# Antibody variants against a staphylococcal SA1788 family protein

Our target was the SA1788 family PVL leukocidin-associated protein from Staphylococcus.

Its sequence: MTSKNKKRKYEKISQFESECLEKNGITKRLFYERVTRGWSREDAMTKPTKKRTSKSEEEKKLMTVNGIDDKTFRQRVYRKMDRKEAATRPKRRYNYKKD

The starting antibody Fv, with heavy (HC) and light (LC) chains each numbered sequentially: VH: QVQLVQSGAEVKKPGASVKVSCKASGYTFTKYEINWVRQATGQGLEWMGWMNLNNIKTGYAQKFQGRVTMTRNTSISTAYMELSSLRSEDTAVYYCARSPGYESLGDDIPMDVWGQGTTVTVSS VL: QSVLTQPPSVSAAPGQKVTISCSGSSSNIAGYDVYWYQQLPGTAPKLLIYSDDERPSGIPDRFSGSKSGTSATLGITGLQTGDEADYYCGTVDESGDFEQVFGGGTKLTVL

Predicted starting complex, target first:
């Protein structure tokens, strides 16, 4: 581990940074989480959050009928599954006990 | 048996690139995803990204975006990770690890089989 | 500093029990499956616990997992010298664009 990585900078948010966060719609909580992950402070205060997936009325209905919760749908869309499939594919768990 | 076997150790100069291979056997290669995880000496695990081996879609950790490229060759069941613009802090053991593919097996993402690791040393 | 916080080390005698904590947040542990990995000295990590509390085939039942709120716990009973390893929790972090994150790791010493 490099010396920089070993001692993560945990500095208070400056006036300039606070104004930047408000401008960009980024919470202080998210900023600190990004810095903790090793992002530069500039990226942490400027890079947009990946847009939260809004759902159409049809997708909501499909999810309800198929028992797909919101967190599952969002993760599937992040994993680049087709949206209709993400709302409809039954949840399955890989059987790790067979290994 | 299910196995991931990685390429041998690499020594690189700063500014160079490294490409690590990960050959799979004993299972249907394209039904899984491959993750890449690195570990610097005396430090913890750091996730770098995933690649779906069927549809070639990837997700890279923000820290490595722009420097990492993940590819595969299905005819030899081999995944690759290339890291460019190397610096001394990239010195680490690099692991490949499979996880279930969303298209084929399920929604779980734990890494159930790991390669043996590839040591990459970046020094002048 | 890791998104998921683990104690750096724990120790106990053979036959004893230890617990290893993993503290996170509502963007990770509270909403997503927690996994545990064992890394024996000089080896690659191995999946120990998945889906918060499930064991893969071949993992003895003296290894257990649990989750409450934003914290997860790995329990190991009947400690053996062969359990001496580094242990990592892992999960998905929604606030990091669904990146996978690991805890900083806990070194278990069996004395």
């Amino acid at each position: 581990m490099t010396s920089k990585n070993k001692k993560r900078k945990y500095e208070k948010i400056s006036q300039f940074e606070s104004e930047c966060l408000e401008k960009n719609g980024i919470t202080k909580r998210l900023f600190y989480e990004r810095v903790t992950r090793g992002w530069s402070r500039e990226d942490a205060m400027t890079k947009p959050t990946k847009k939260r997936t809004s759902k159409s009325e049809e997708e909501k209905k499909l999810m309800t009928v198929n028992g797909i919760d919101d967190k599952t749908f969002r993760q599937r869309v992040y994993r680049k599954m087709d949206r209709k499939e993400a709302a409809t594919r039954p949840k399955r768990r890989y059987n790790y006990k067979k290994d | 048996q299910v196995q991931l076997v990685q390429s041998g150790a690499e020594v690189k100069k700063p500014g160079a690139s490294v490409k690590v291979s990960c050959k799979a056997s004993g299972y249907t290669f394209t039904k899984y995803e491959i993750n890449w995880v690195r570990q610097a000496t005396g430090q913890g695990l750091e996730w770098m990204g995933w690649m779906n081996l069927n549809n070639i879609k990837t997700g890279y950790a923000q820290k490595f975006q722009g420097r990492v490229t993940m590819t595969r060759n299905t005819s030899i069941s081999t995944a690759y990770m290339e890291l460019s613009s190397l610096r001394s802090e990239d010195t680490a053991v690099y692991y490949c690890a499979r996880s279930p593919g969303y298209e084929s097996l399920g929604d779980d993402i734990p890494m159930d089989v790991w390669g043996q690791g590839t040591t990459v040393t970046v020094s002048s | 500093q890791s998104v998921l916080t683990q104690p750096p080390s724990v120790s106990a005698a053979p036959g004893q029990k230890v617990t290893i904590s993993c503290s996170g947040s509502s963007s990770n542990i509270a909403g997503y499956d927690v996994y545990w990995y064992q890394q024996l000295p000089g080896t690659a990590p191995k999946l120990l616990i998945y889906s918060d509390d499930e064991r893969p085939s071949g993992i003895p039942d003296r290894f257990s997992g649990s989750k409450s709120g934003t914290s997860a716990t790995l329990g190991i009973t009947g400690l053996q010298t062969g359990d001496e390893a580094d242990y990592y929790c892992g999960t998905v972090d929604e606030s990091g664009d669904f990146e996978q994150v690991f805890g900083g790791g806990t070194k278990l010493t069996v004395l």

All the structures and binding effects that follow were predicted by a model, and none was measured in an experiment.

## 1. LC E94→R

We began with LC E94→R, and predicted affinity fell. This mutation reversed a charge in CDR-L3. Neither antibody had a reliable pose, so there were no contacts to compare, but a target so rich in lysine and arginine may have disfavored another positive charge.

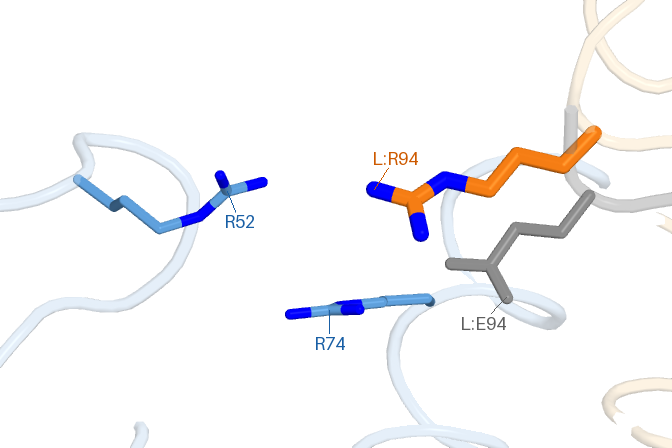
LC E94→R near target R52 and R74, with the old side chain in gray, the new one in orange and target residues in blue. Here and below, any dashes link polar atoms that lie close in one sampled model; the text goes by what most predictions agree on, which may be fewer bonds.

## 2. HC D108→L + LC S95→N + LC E99→L

The mutant HC D108→L + LC S95→N + LC E99→L was inferior by the score to the template, our running best and still the starting antibody. Leucines replaced acids in CDR-H3 and CDR-L3, and a CDR-L3 hydroxyl became an amide. Lost negative charge was a plausible cause, though the pose remained uncertain and the three effects could not be separated.

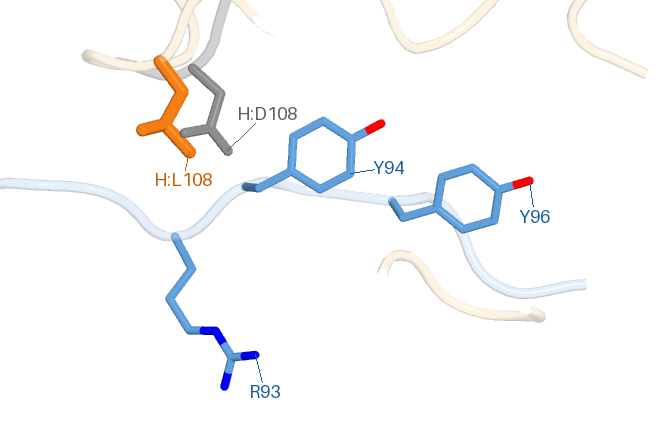
HC D108→L beside target R93, Y94 and Y96.

## 3. HC P100→Y

With HC P100→Y, predicted affinity dropped. Proline restricts the backbone, whereas tyrosine frees it and adds a bulky ring. The shape of CDR-H3 may have suffered, but there was no dependable pose in which to check.

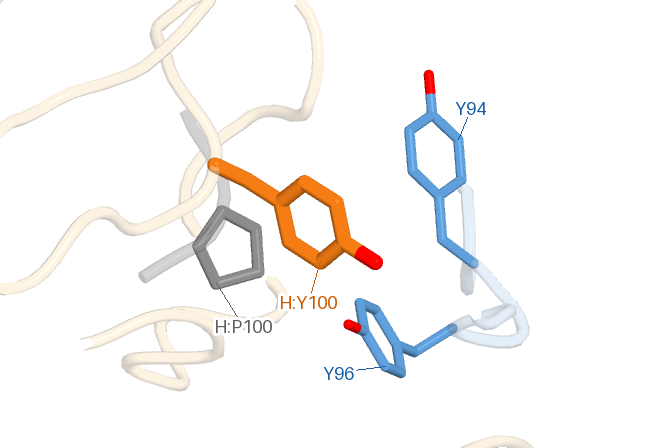
HC P100→Y with target Y94 and Y96.

## 4. HC D107→Q + LC D93→F + LC D97→F

Next came HC D107→Q + LC D93→F + LC D97→F, which scored as inferior to the template. One aspartate in CDR-H3 became a neutral amide, and two in CDR-L3 became hydrophobic rings. The binding mode was unresolved, so weaker attraction to the basic target was only an inference.

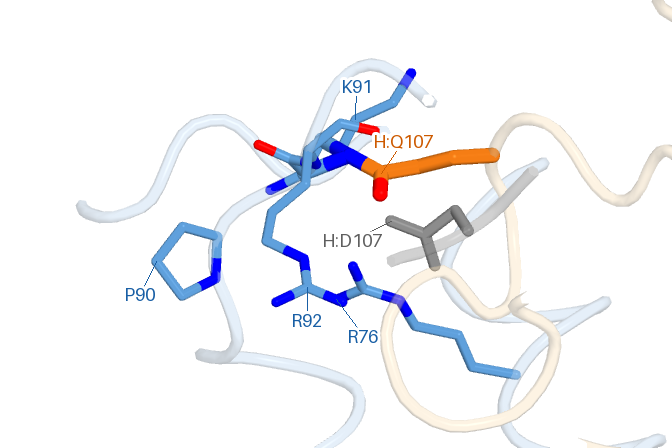
HC D107→Q near target R76, P90, K91 and R92, with the template overlaid on the mutant's pose.

## 5. HC Y102→N + LC S57→K + LC F98→R

Predicted affinity fell for HC Y102→N + LC S57→K + LC F98→R. Aromatic rings left CDR-H3 and CDR-L3, while positive charges entered CDR-L2 and CDR-L3. Either kind of change could have hurt, and no trustworthy contacts were available to distinguish them.

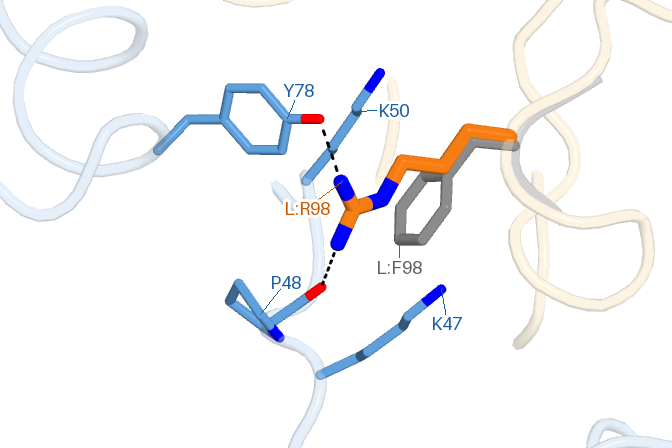
LC F98→R near target K47, P48, K50 and Y78, with the template overlaid on the mutant's pose.

## 6. HC G59→P + HC P100→W + LC P56→E

By the score, HC G59→P + HC P100→W + LC P56→E was inferior. It put a rigid proline in place of a flexible glycine in CDR-H2 and removed prolines from CDR-H3 and CDR-L2. The pose stayed in doubt, but altered loop shapes may have outweighed any help from the added acid.

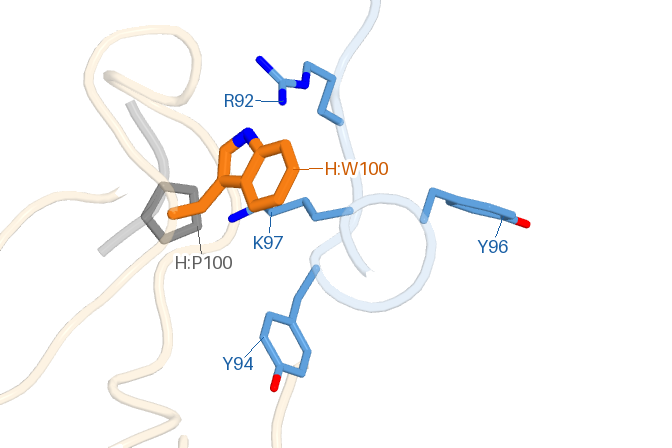
HC P100→W among target R92, Y94, Y96 and K97.

## 7. HC P100→D

The single mutation HC P100→D lowered predicted affinity, again without a reliable pose. Aspartate complemented the target's overall charge, yet it fared poorly here, as tyrosine had. That suggested this CDR-H3 position depended more on proline's geometry than on charge.

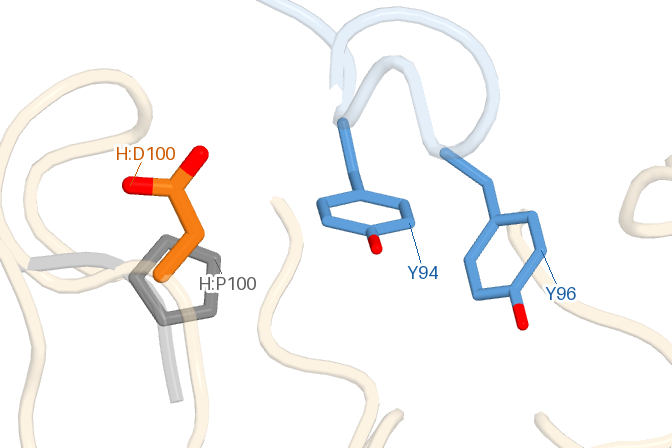
HC P100→D next to target Y94 and Y96.

## 8. HC Y32→F

With HC Y32→F, predicted affinity rose, and this mutant became the template. Only a hydroxyl had been removed from CDR-H1, yet the model now placed the antibody with confidence, with HC F32 resting against target Y94. A purely hydrophobic ring may have suited that neighbor better, since burying a hydroxyl without a partner is costly. What the original tyrosine had touched could not be established.

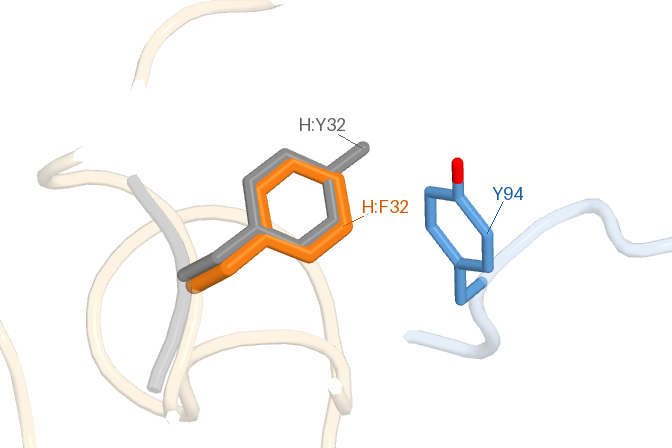
HC Y32→F alongside target Y94.

## 9. HC L105→G

HC L105→G left predicted affinity about level, so the template kept its leucine. That CDR-H3 side chain had lain against target Y94, whereas glycine made a main-chain hydrogen bond with the backbone of target R93.

Nearby, HC S104 took up contact with target Y94, while backbone hydrogen bonds from HC E103 to target R89 and from HC D107 to target R79 disappeared. The loop seemed to have traded one set of interactions for another of similar worth.

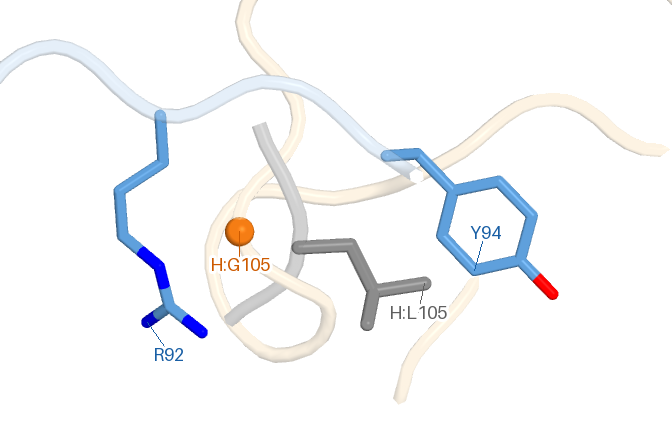
HC L105→G with target R92 and Y94.

## 10. HC E33→R + HC D107→K + LC Y32→R

For HC E33→R + HC D107→K + LC Y32→R, predicted affinity fell steeply. In the template, HC E33 in CDR-H1 formed a salt bridge with target R79. HC D107 in CDR-H3 formed another with target R76 and hydrogen-bonded to target R79 and R92. LC Y32 in CDR-L1 only grazed target R74 and Q75.

The mutant could no longer be placed reliably. All three mutations put positive charge near target arginines, so broken salt bridges and repulsion were the likely explanation, although no one mutation could be blamed.

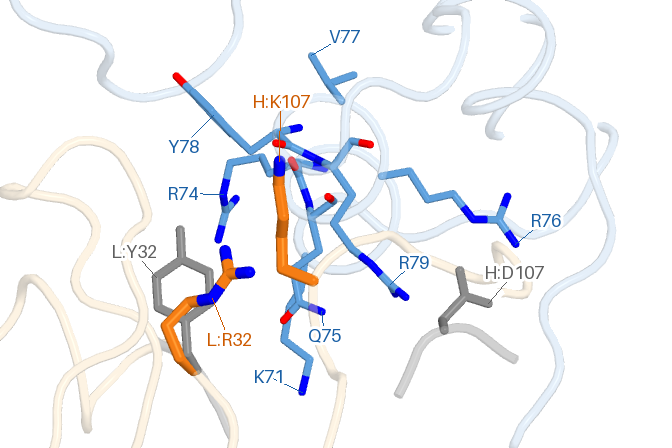
HC D107→K + LC Y32→R overlaid on the template's pose, with target K71, R74, Q75, R76, V77, Y78 and R79.

## 11. LC F98→M

LC F98→M was superior by the score and was carried forward. Phenylalanine at this CDR-L3 position had contacted target R74 and Y78, and methionine kept both while also reaching target Q75. Its flexible, unbranched side chain may have followed the surface of that helix more closely than a rigid ring could, while remaining hydrophobic.

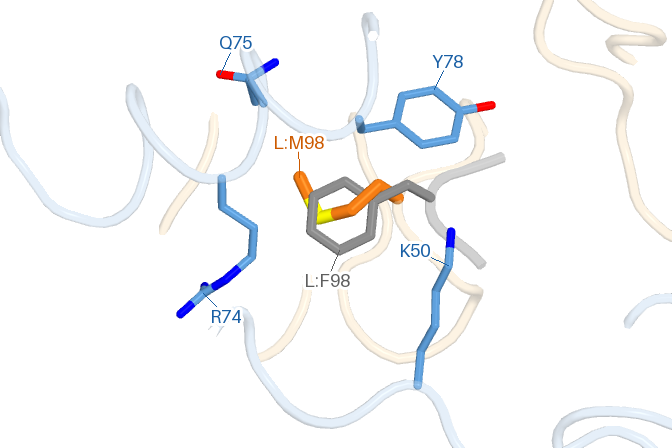
LC F98→M among target K50, R74, Q75 and Y78.

## 12. HC P100→V

On the new template, HC P100→V brought predicted affinity down. The local contacts did not explain this: valine, like proline, sat against target Y94 and Y96 and hydrogen-bonded through its backbone to target R79.

Elsewhere, HC Y102 gained a backbone hydrogen bond to target R89, and HC I109 met target R79. Hydrogen bonds from HC Q62 to target K47 and from HC S104 to target R92 were lost, as was the contact of HC K63 with target G38. Taken with the earlier replacements, this suggested that proline held CDR-H3 in a useful shape.

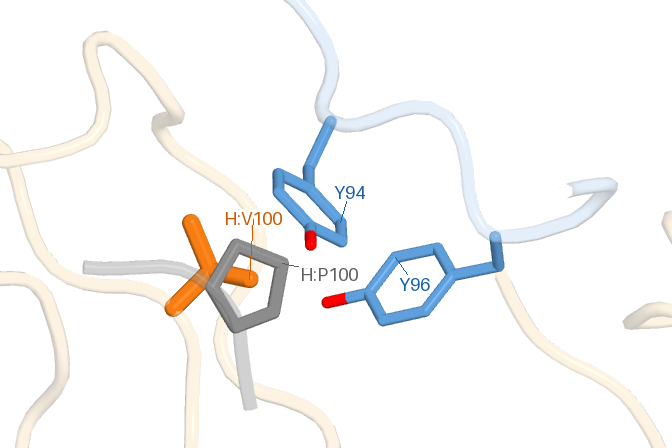
HC P100→V beside target Y94 and Y96.

## 13. HC P110→A + LC V92→I + LC E94→D

Predicted affinity rose sharply with HC P110→A + LC V92→I + LC E94→D, and all three entered the template. In CDR-H3, alanine preserved proline's packing and backbone hydrogen bond with target Y96. In CDR-L3, valine had only brushed target Q75, while the larger isoleucine settled against target Q75 and Y78. The shorter acid at LC 94 exchanged salt bridges with target R52 and R74 for one with target K51.

The changes spread further. Framework residue HC W47 met target Y78, and the backbones of HC L105 and G106 gained hydrogen bonds to target R92 and R79, respectively. HC K57 lost its packing with target K80, HC D108 its packing with target R93, and HC Q62 its hydrogen bond to target K47. Removing this proline may have let CDR-H3 settle better, but the mutant alone could not assign the credit.

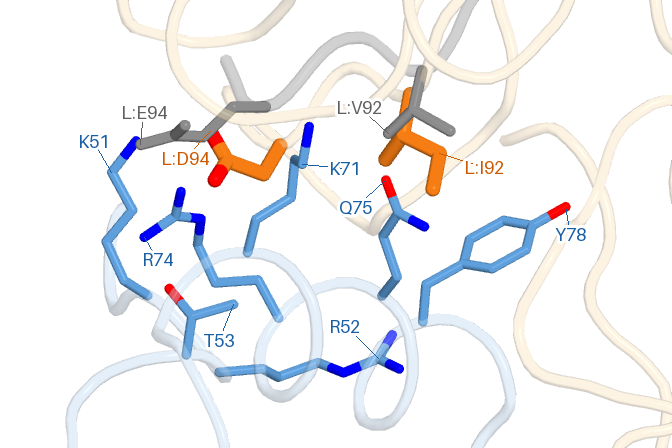
LC E94→D + LC V92→I with target K51, R52, T53, K71, R74, Q75 and Y78.

## 14. LC S57→G

LC S57→G essentially tied with the template and was not kept. In CDR-L2, serine had made backbone-to-backbone hydrogen bonds with target Y96 and K98 and touched target K97. Glycine retained only the bond with target Y96, while LC D94 gained packing against target K51. The serine side chain appeared to matter little.

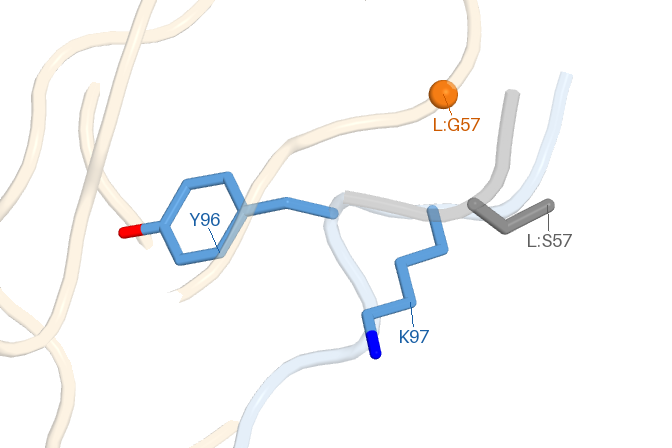
LC S57→G near target Y96 and K97.

## 15. HC D108→L

Taken alone, HC D108→L was inferior by the score. The CDR-H3 aspartate had hydrogen-bonded to the backbone of target Y94 and lain against target Y94 and Y96. Leucine kept the contact with target Y96 and a backbone hydrogen bond to target R79, but lost both interactions with target Y94. HC L105 also lost its bond to target R92. Leucine's side chain cannot hydrogen-bond, so the loop had probably lost a polar anchor.

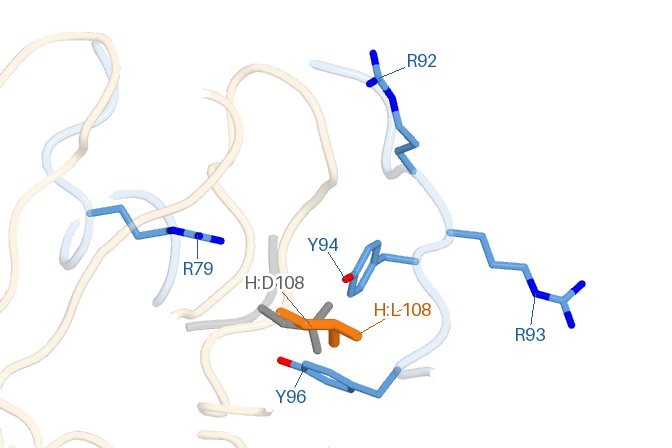
HC D108→L among target R79, R92, R93, Y94 and Y96.

## 16. HC Y102→Q

Predicted affinity hardly moved with HC Y102→Q, and the template stood. Glutamine lay against target R79 and M81 just as tyrosine had. A fairly long polar side chain apparently served as well as a ring at this CDR-H3 position.

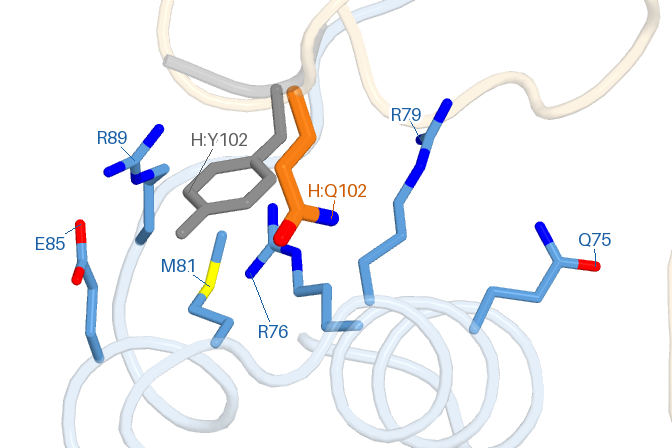
HC Y102→Q with target Q75, R76, R79, M81, E85 and R89.

## 17. LC I92→V

The reversion LC I92→V scored about the same, so isoleucine stayed in CDR-L3. Valine held on to target Y78 but gave up target Q75, and LC D94 gained packing with target K51. Because this undid one part of mutant 13 at little cost, that large rise probably came from HC P110→A, LC E94→D or both.

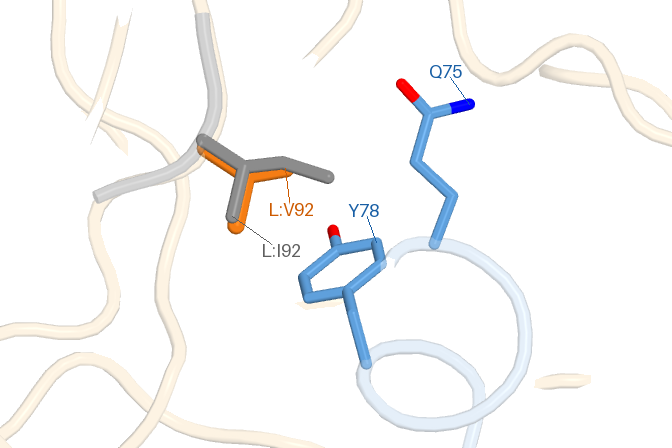
LC I92→V next to target Q75 and Y78.

## 18. LC E99→H

With LC E99→H, predicted affinity held roughly steady, and the template was retained. The CDR-L3 glutamate had formed a salt bridge with target R37, whereas histidine merely skimmed target Y78. LC I92 also lost contact with target Q75. Target K51, however, gained a hydrogen bond from LC S27 and packing from LC D94, which may have compensated.

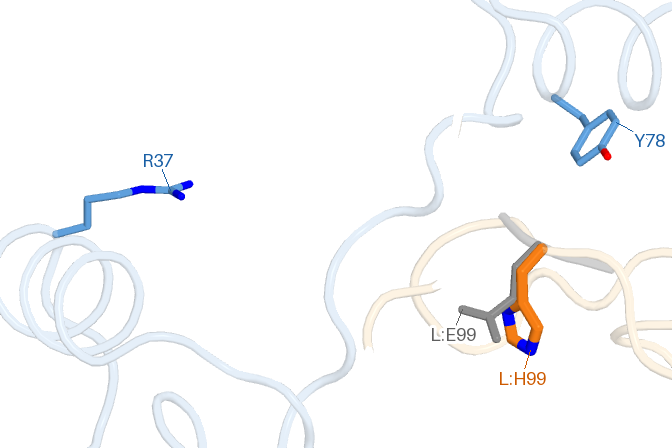
LC E99→H with target R37 and Y78.

## What the predictions favored

The best design overall was mutant 13, far superior to the start by the score and with a confidently modelled interface. It carried HC Y32→F + HC P110→A + LC V92→I + LC E94→D + LC F98→M.

Its sequence: VH: QVQLVQSGAEVKKPGASVKVSCKASGYTFTKFEINWVRQATGQGLEWMGWMNLNNIKTGYAQKFQGRVTMTRNTSISTAYMELSSLRSEDTAVYYCARSPGYESLGDDIAMDVWGQGTTVTVSS VL: QSVLTQPPSVSAAPGQKVTISCSGSSSNIAGYDVYWYQQLPGTAPKLLIYSDDERPSGIPDRFSGSKSGTSATLGITGLQTGDEADYYCGTIDDSGDMEQVFGGGTKLTVL

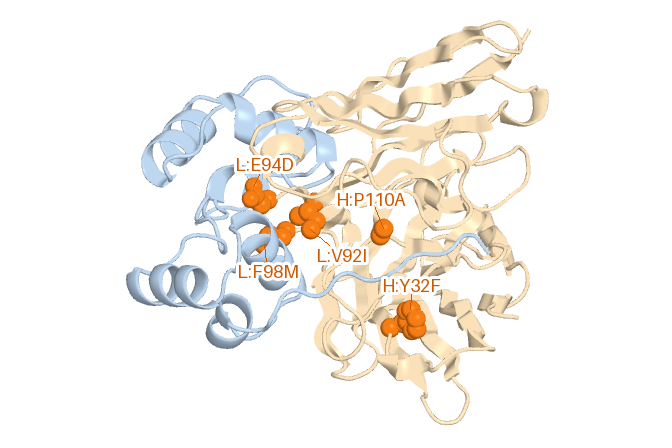
The whole final complex, with the target in pale blue, the antibody in pale orange and side chains that differ from the start as orange spheres.

So what did this target want? First, the predictions favored acids facing its basic residues. HC E33 paired with target R79, HC D107 with target R76, LC D33 and D52 with target K71, LC D93 with target R37, and LC D94 with target K51.

Second, they favored hydrophobic side chains around the target's tyrosines. HC F32 and P100 met target Y94, HC P100 and A110 met target Y96, and HC W47, W50 and I109 joined the flexible LC M98 around target Y78. At HC 108, though, a hydrogen-bonding aspartate was preferred to leucine. HC 102, HC 105, LC 57, LC 92 and LC 99 each tolerated the substitution tried there alone.

The things to avoid, by these predictions, were replacing HC P100, stripping away several acids at once and, above all, setting positive charges against the target's arginine-rich helix from R74 to R79.